# Fitting a minibinder to a DUF3617 family protein

How can a small protein grip a surface where charges, hydroxyls and nonpolar groups lie side by side, and every buried polar atom needs compensation for the water it loses? That was the problem posed by our target, a DUF3617 family protein from Sphingomonas.

Target sequence: MLKTITSLAALGAAALLAAAPASAAPLSGWYGKFVWEEALGRIGGEGRDGVAIFVTHTLTLGPSAGSTGCRIDAEGYQTDRHWKCTATPEMGTVIIKLFKLRPTDPGRGVSGTRLFRITRGESGLVTRLESYDATSDTSPRSGRLFSRVG

The 92-residue starting minibinder: MRVSKKKGDFEVVVEYNPPEPPKVRIYKNGEEYKFLQVEDDELILEPQFDDSGVAVAVHARLEDGKVRVVVEVYERKDGKPTLRETFELEVS

Structure prediction before any mutation:
């Protein structure tokens, strides 16, 4: 009876498959932390002689991200921004919108402004920036920008 | 304490287990669609339509150990927003 039957193992699998609705794109399947390290080039020298500078964009989704379960932090060279957002799942995509309780709250635009979206692709996550500004005009506005780190 | 109501394709669940802040989850077709929590005494989410033409508005208050939540579901038909469902939930 060994082999069983265990297939009860199937139970384990069933539990795991219940988690598979995350792949059907519920919001909870997007919970976690996503980082985009935006390279801004070098200052203080020519070619490789200068100092490389960056801005790190961090998207945090889930209960740890505050009242709306969505927070965007951008920190680095001359940058220190902390915005609230909302996240809405739509098929294999999560859409990130600016949240402001008051018009004077931090964030460029009005509450509900679409900032960017992240889509699950065959080889990983693909970001498409909408109203969310990269720090540099030459930074890409789509591609493998945000990556899950936790 | 947990209460829930289901109307049409939507379900609203409110959980309040002090000292954690009250939590509001909205499910659309059985899948988590929105998550909110009341970290101060009030949370207001104004409606913003998604690409499917659905928007939810939430007003949640925590007062005197009681949580009151109103959720409105809007659907866009022929370019016009229409209120389709209203949820009122309370947890003590």

All the structures and outcomes here came from computation, and none was measured. Each step was compared with the best design up to that point, which we will call the parent sequence.

## Step 1: p.Phe35Val

The opening replacement, p.Phe35Val in the binder's fourth strand, ranked worse than the start. Neither design could be placed reliably on the target, so contacts offered no explanation.

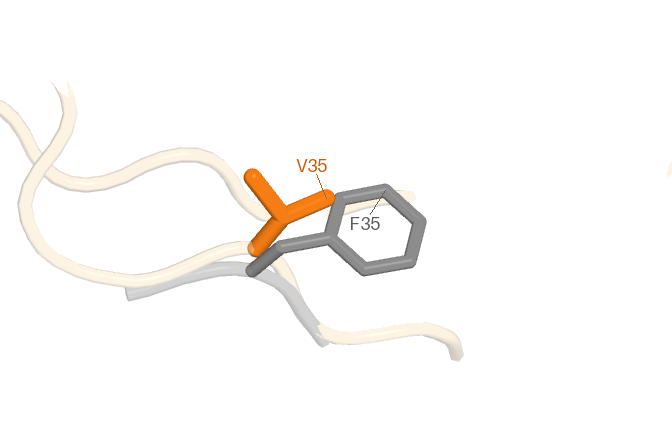
Binder p.Phe35Val, with the old binder overlaid on the new pose, the old side chain gray and the new orange; target residues, blue in close-ups, are too distant to appear here. Throughout, dashed lines are the polar contacts of just the one model drawn; the description keeps to bonds found in a majority of the models.

## Step 2: p.Asp50Glu

The loop replacement p.Asp50Glu was predicted to be advantageous and entered the parent sequence. A credible complex emerged, with binder Glu50 contacting and hydrogen-bonding to target Thr88 and forming a salt bridge with target Lys97, despite the like charge of target Glu90 nearby. The extra methylene probably brought the carboxylate within reach of its partners.

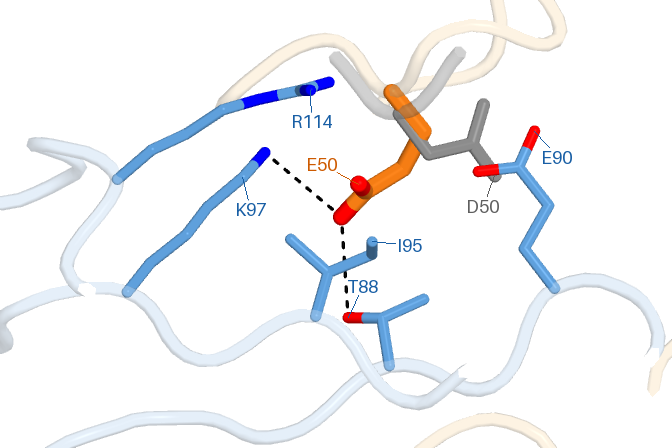
Binder p.Asp50Glu beside target Thr88, Glu90 and Lys97.

## Step 3: p.Gln37Arg

In the fourth strand, p.Gln37Arg was expected to reduce affinity. Binder Gln37 had hydrogen-bonded to the target backbone at Pro63 and Gly66. Arginine kept the Pro63 bond but let go of Gly66, and binder Phe35 lost contact with target Gly69. Glutamine stayed.

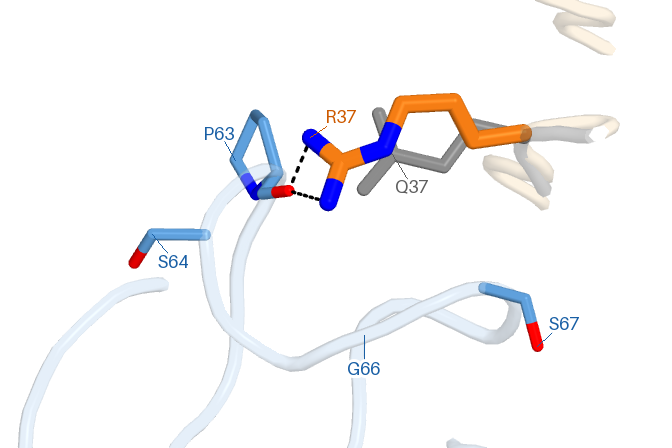
Binder p.Gln37Arg with target Pro63, Gly66 and Ser67.

## Step 4: p.Leu43Tyr

Next, p.Leu43Tyr in the fifth strand ranked worse. Leucine had only grazed target Ser67 and Phe99, yet tyrosine left the binder's placement uncertain. Perhaps this spot suited leucine's compact, branched shape.

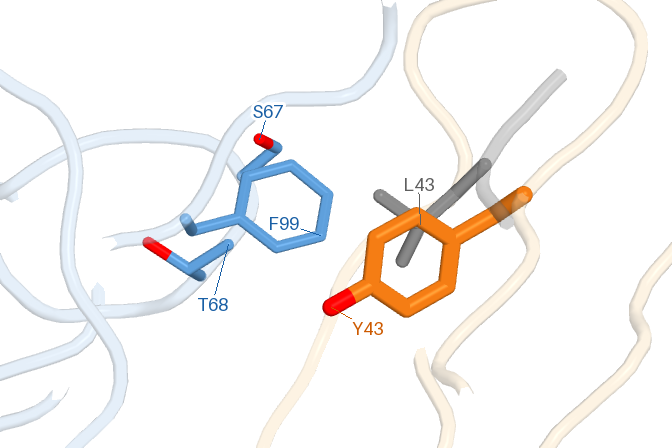
Binder p.Leu43Tyr near target Ser67, Thr68 and Phe99.

## Step 5: p.Gln37His

Back in the fourth strand, p.Gln37His was predicted to be damaging. Histidine preserved the main-chain pairing with target Ser67 but lost the hydrogen bonds to target Pro63 and Gly66. Binder Phe35 again left target Gly69, and binder Glu39 traded its bond to the backbone of target Ser67 for one to the side chain. Glutamine's amide apparently fitted this loop better than either alternative.

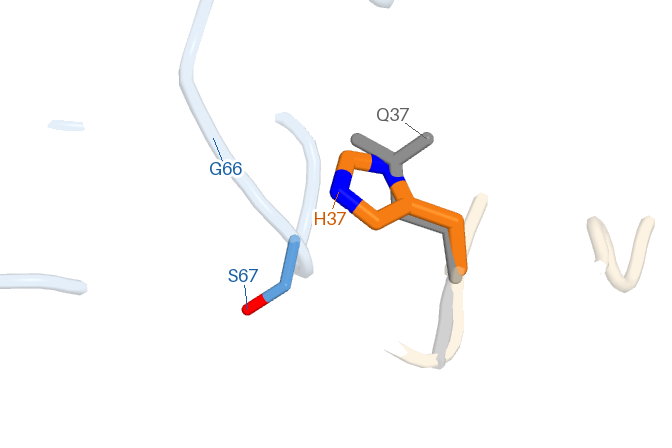
Binder p.Gln37His by target Gly66 and Ser67, with the old binder overlaid on the new pose.

## Step 6: p.Gln48Trp

The loop replacement p.Gln48Trp was expected to enhance affinity greatly and was carried forward. Glutamine had rested against target Gly112 alone, whereas tryptophan also reached target Lys97 and Ser111. Binder Asp51 gained a backbone hydrogen bond with target Glu90. The broad indole plausibly suited a surface built from glycine backbone and lysine's hydrocarbon stem.

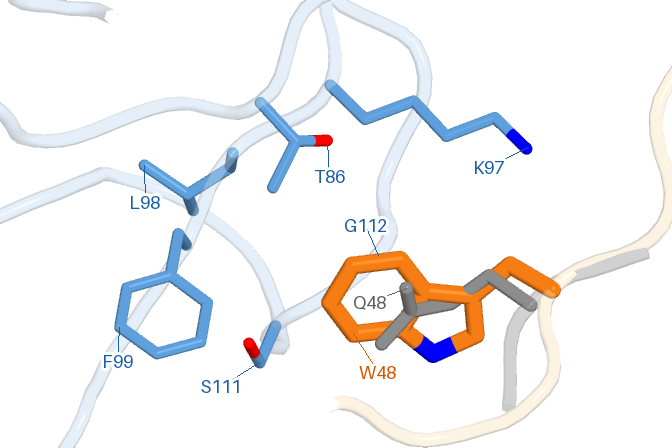
Binder p.Gln48Trp with target Lys97, Phe99, Ser111 and Gly112.

## Step 7: p.Lys34Thr, p.Phe35Tyr and p.Glu50Asp

Together, p.Lys34Thr, p.Phe35Tyr and p.Glu50Asp ranked far worse, giving no dependable complex. In the parent's fourth strand, Lys34 had hydrogen-bonded to target Thr88, and Phe35 had lain against target Pro63 and Gly69. With the loop's salt-bridging glutamate also shortened, no single replacement could be blamed.

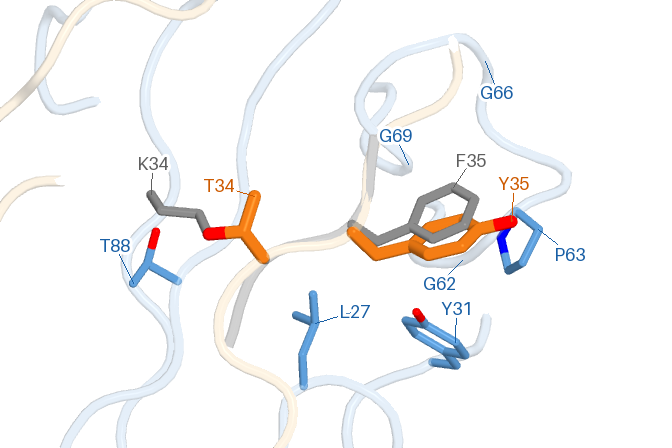
Binder p.Lys34Thr and p.Phe35Tyr, overlaid on the earlier pose, near target Pro63, Gly69 and Thr88.

## Step 8: p.Glu31Val

The fourth-strand replacement p.Glu31Val was predicted to destabilize the complex. Valine still touched target Pro26, but the losses lay elsewhere: binder Tyr33 left target Pro89, and target Glu90 lost its packing with binder Glu50 and a hydrogen bond from binder Ser52. The binder may have shifted as a whole.

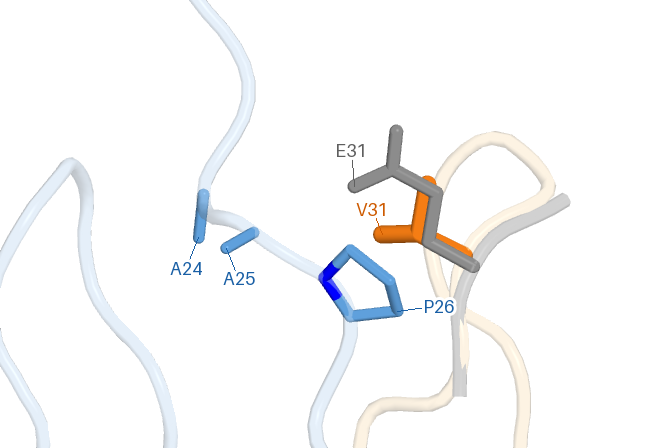
Binder p.Glu31Val beside target Ala24, Ala25 and Pro26.

## Step 9: p.Val3Lys, p.Ile26Val and p.Ile44Glu

The combination of p.Val3Lys, p.Ile26Val and p.Ile44Glu ranked better and became the parent sequence. Binder positions 3 and 26, in the first and third strands, made no lasting target contact, while position 44, in the fifth, merely brushed target Phe99 before and after. The contacts did not explain the gain.

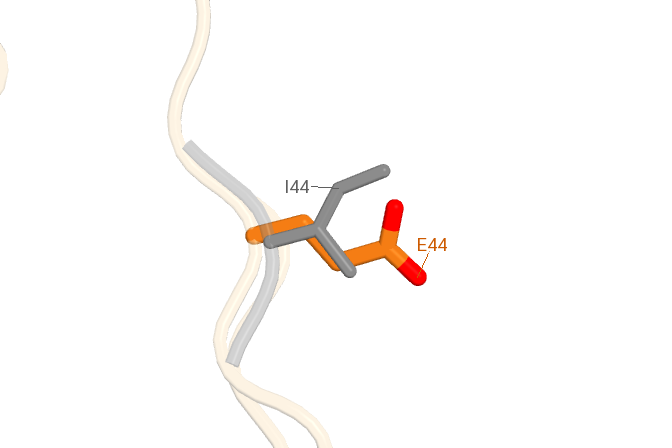
Binder p.Ile44Glu, with no target residue near enough to draw.

## Step 10: p.Trp48Glu, p.Glu50Asp and p.Ser52Asp

The loop replacements p.Trp48Glu, p.Glu50Asp and p.Ser52Asp were predicted to be severely damaging, and no convincing pose remained. They removed the indole, shortened the partner of target Lys97, and put an acid where serine had hydrogen-bonded to target Glu90. Lost packing and charge repulsion could both have contributed.

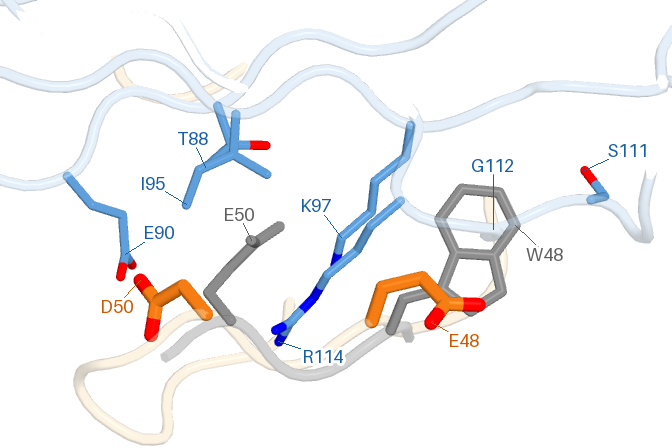
Binder p.Trp48Glu and p.Glu50Asp, overlaid on the earlier pose, near target Thr88, Glu90, Lys97 and Gly112.

## Step 11: p.Trp48Gln, p.Ser52Tyr and p.Val73Ile

Combining p.Trp48Gln, p.Ser52Tyr and p.Val73Ile was expected to reduce affinity sharply. Binder Gln48 reached only target Gly112, and binder Tyr52 kept only the backbone bond with target Glu90. Binder Tyr33 and Asp51 lost their bonds to that glutamate, and binder Lys34 its packing against target Thr88. Position 73, in the binder's seventh strand, had no steady partner. Step 6 suggested that losing tryptophan mattered, though its share here was unknown.

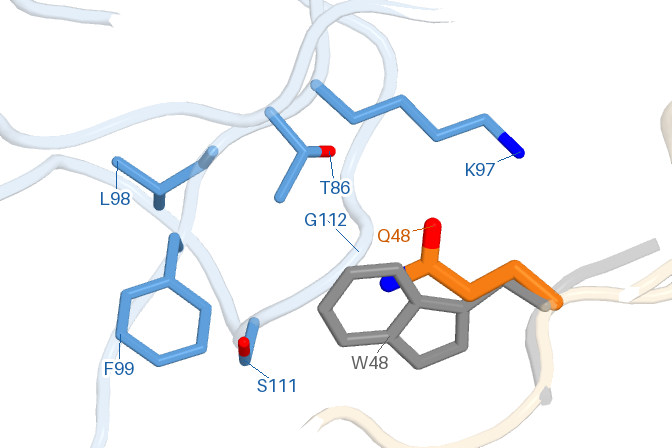
Binder p.Trp48Gln with target Lys97, Ser111 and Gly112.

## Step 12: p.Leu43Met

In the fifth strand, p.Leu43Met ranked worse. Methionine sat more closely against target Ser67 and Phe99 than leucine had, but binder Glu39 lost its hydrogen bond to that serine's backbone. Added packing may have come at a neighbour's expense.

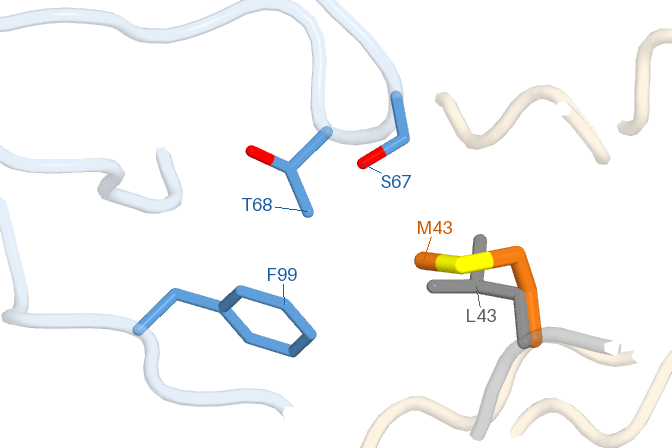
Binder p.Leu43Met near target Ser67, Thr68 and Phe99.

## Step 13: p.Asp51Asn

The loop replacement p.Asp51Asn was predicted to destabilize the complex greatly. Aspartate had formed salt bridges with target Arg114 and Arg117; with asparagine, the binder found no reliable position. Because these side chains are almost the same size, the missing charge was the likely cause.

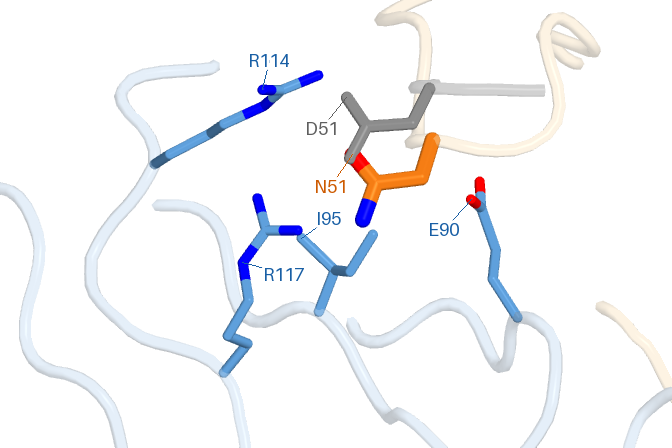
Binder p.Asp51Asn with target Glu90, Arg114 and Arg117.

## Step 14: p.Ser52His

Next door, p.Ser52His ranked far worse. Histidine touched and hydrogen-bonded to target Glu90 but lost serine's backbone bond there. Binder Tyr33 lost its bond to the same glutamate, and binder Lys34 and Glu50 lost packing. A new bond from binder Trp48 to the backbone of target Ser111 did not compensate. The ring probably crowded a tight network.

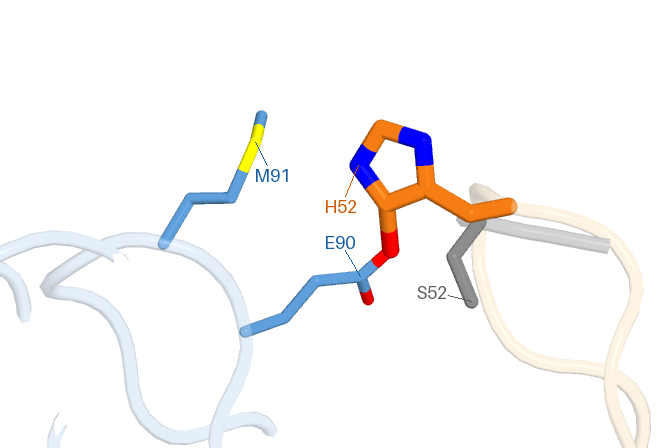
Binder p.Ser52His beside target Glu90 and Met91.

## Step 15: p.Glu50Gly

In the same loop, p.Glu50Gly was expected to reduce affinity steeply, and the pose became uncertain. Glycine had no side chain to offer target Thr88 or Lys97, and it may also have loosened the loop.

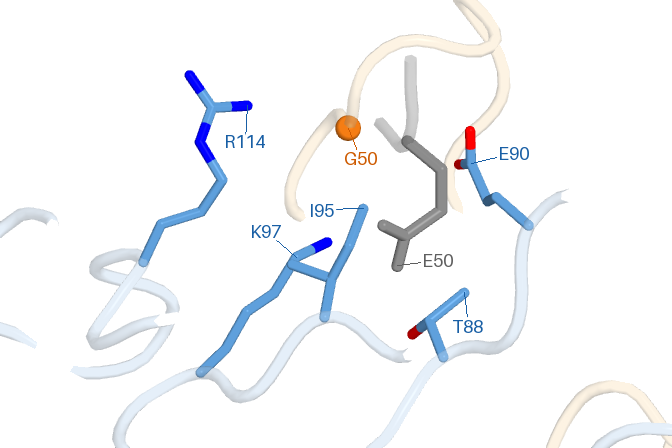
Binder p.Glu50Gly with target Thr88, Glu90 and Lys97.

## Step 16: p.Phe35Ser

The fourth-strand replacement p.Phe35Ser was predicted to be highly damaging. Phenylalanine had covered target Pro63 and Gly69, whereas serine yielded no trustworthy complex. Proline and glycine make good resting places for an aromatic ring, which serine, like valine earlier, presumably could not imitate.

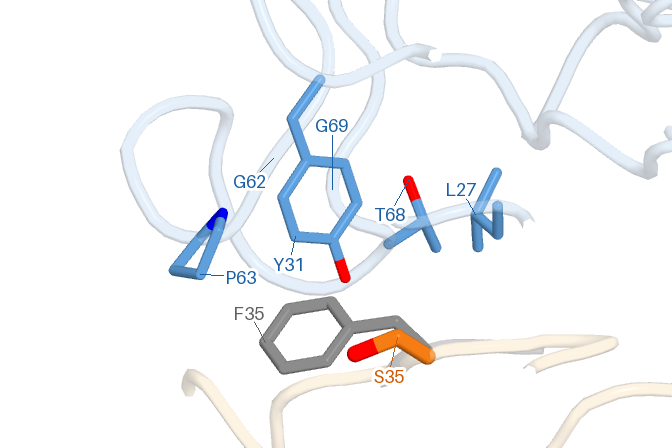
Binder p.Phe35Ser, overlaid on the earlier pose, near target Pro63 and Gly69.

## Step 17: p.Phe10Tyr

In the second strand, p.Phe10Tyr was predicted to be advantageous and was kept. Neither residue engaged the target consistently, so the contacts left this gain unexplained.

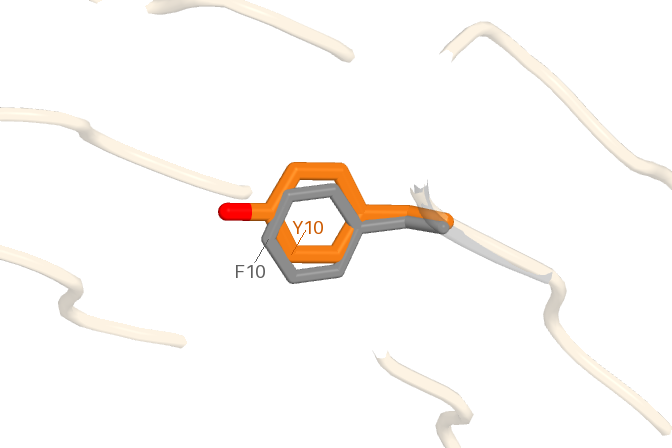
Binder p.Phe10Tyr, with no target residue close enough to show.

## What this target wants from a binder

The best design came from step 17 and ranked far better than the start, with a confidently predicted interface. It carried p.Val3Lys, p.Phe10Tyr, p.Ile26Val, p.Ile44Glu, p.Gln48Trp and p.Asp50Glu.

Final sequence: MRKSKKKGDYEVVVEYNPPEPPKVRVYKNGEEYKFLQVEDDELELEPWFEDSGVAVAVHARLEDGKVRVVVEVYERKDGKPTLRETFELEVS

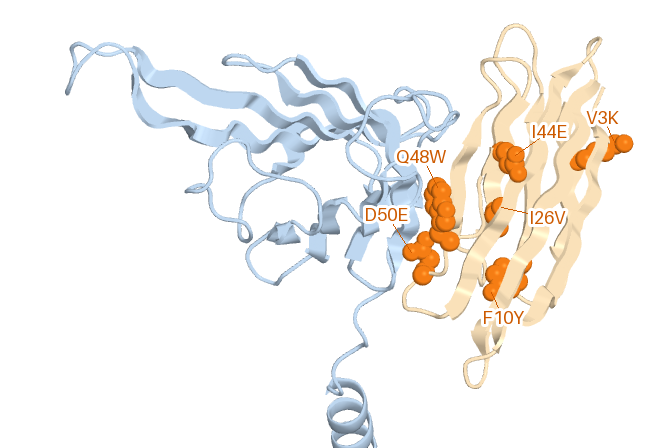
The final complex, with the target pale blue, the binder pale orange and side chains that differ from the start as orange spheres.

So what should we take away? In the binder's loop, the predictions favored a broad aromatic at position 48, over target Lys97, Phe99, Ser111 and Gly112, and glutamate's reach at 50, toward target Thr88 and Lys97. They also favored a negative charge at 51, facing target Arg114 and Arg117, and a small hydrogen-bond donor at 52, beside target Glu90.

Along the binder's strands, they favored phenylalanine at 35 against target Pro63 and Gly69, glutamine at 37 for the target's exposed backbone, and leucine at 43 near target Ser67 and Phe99. Binder Glu31 through Lys34 extended the modelled interface, from target Pro26 to Thr88 and Glu90.

The predictions argued against shortening or neutralizing those loop acids, shrinking the aromatics at 35 and 48, enlarging Ser52, or placing valine at 31. Extra local contact did not always help, and the designs they favored kept the surrounding hydrogen bonds largely intact.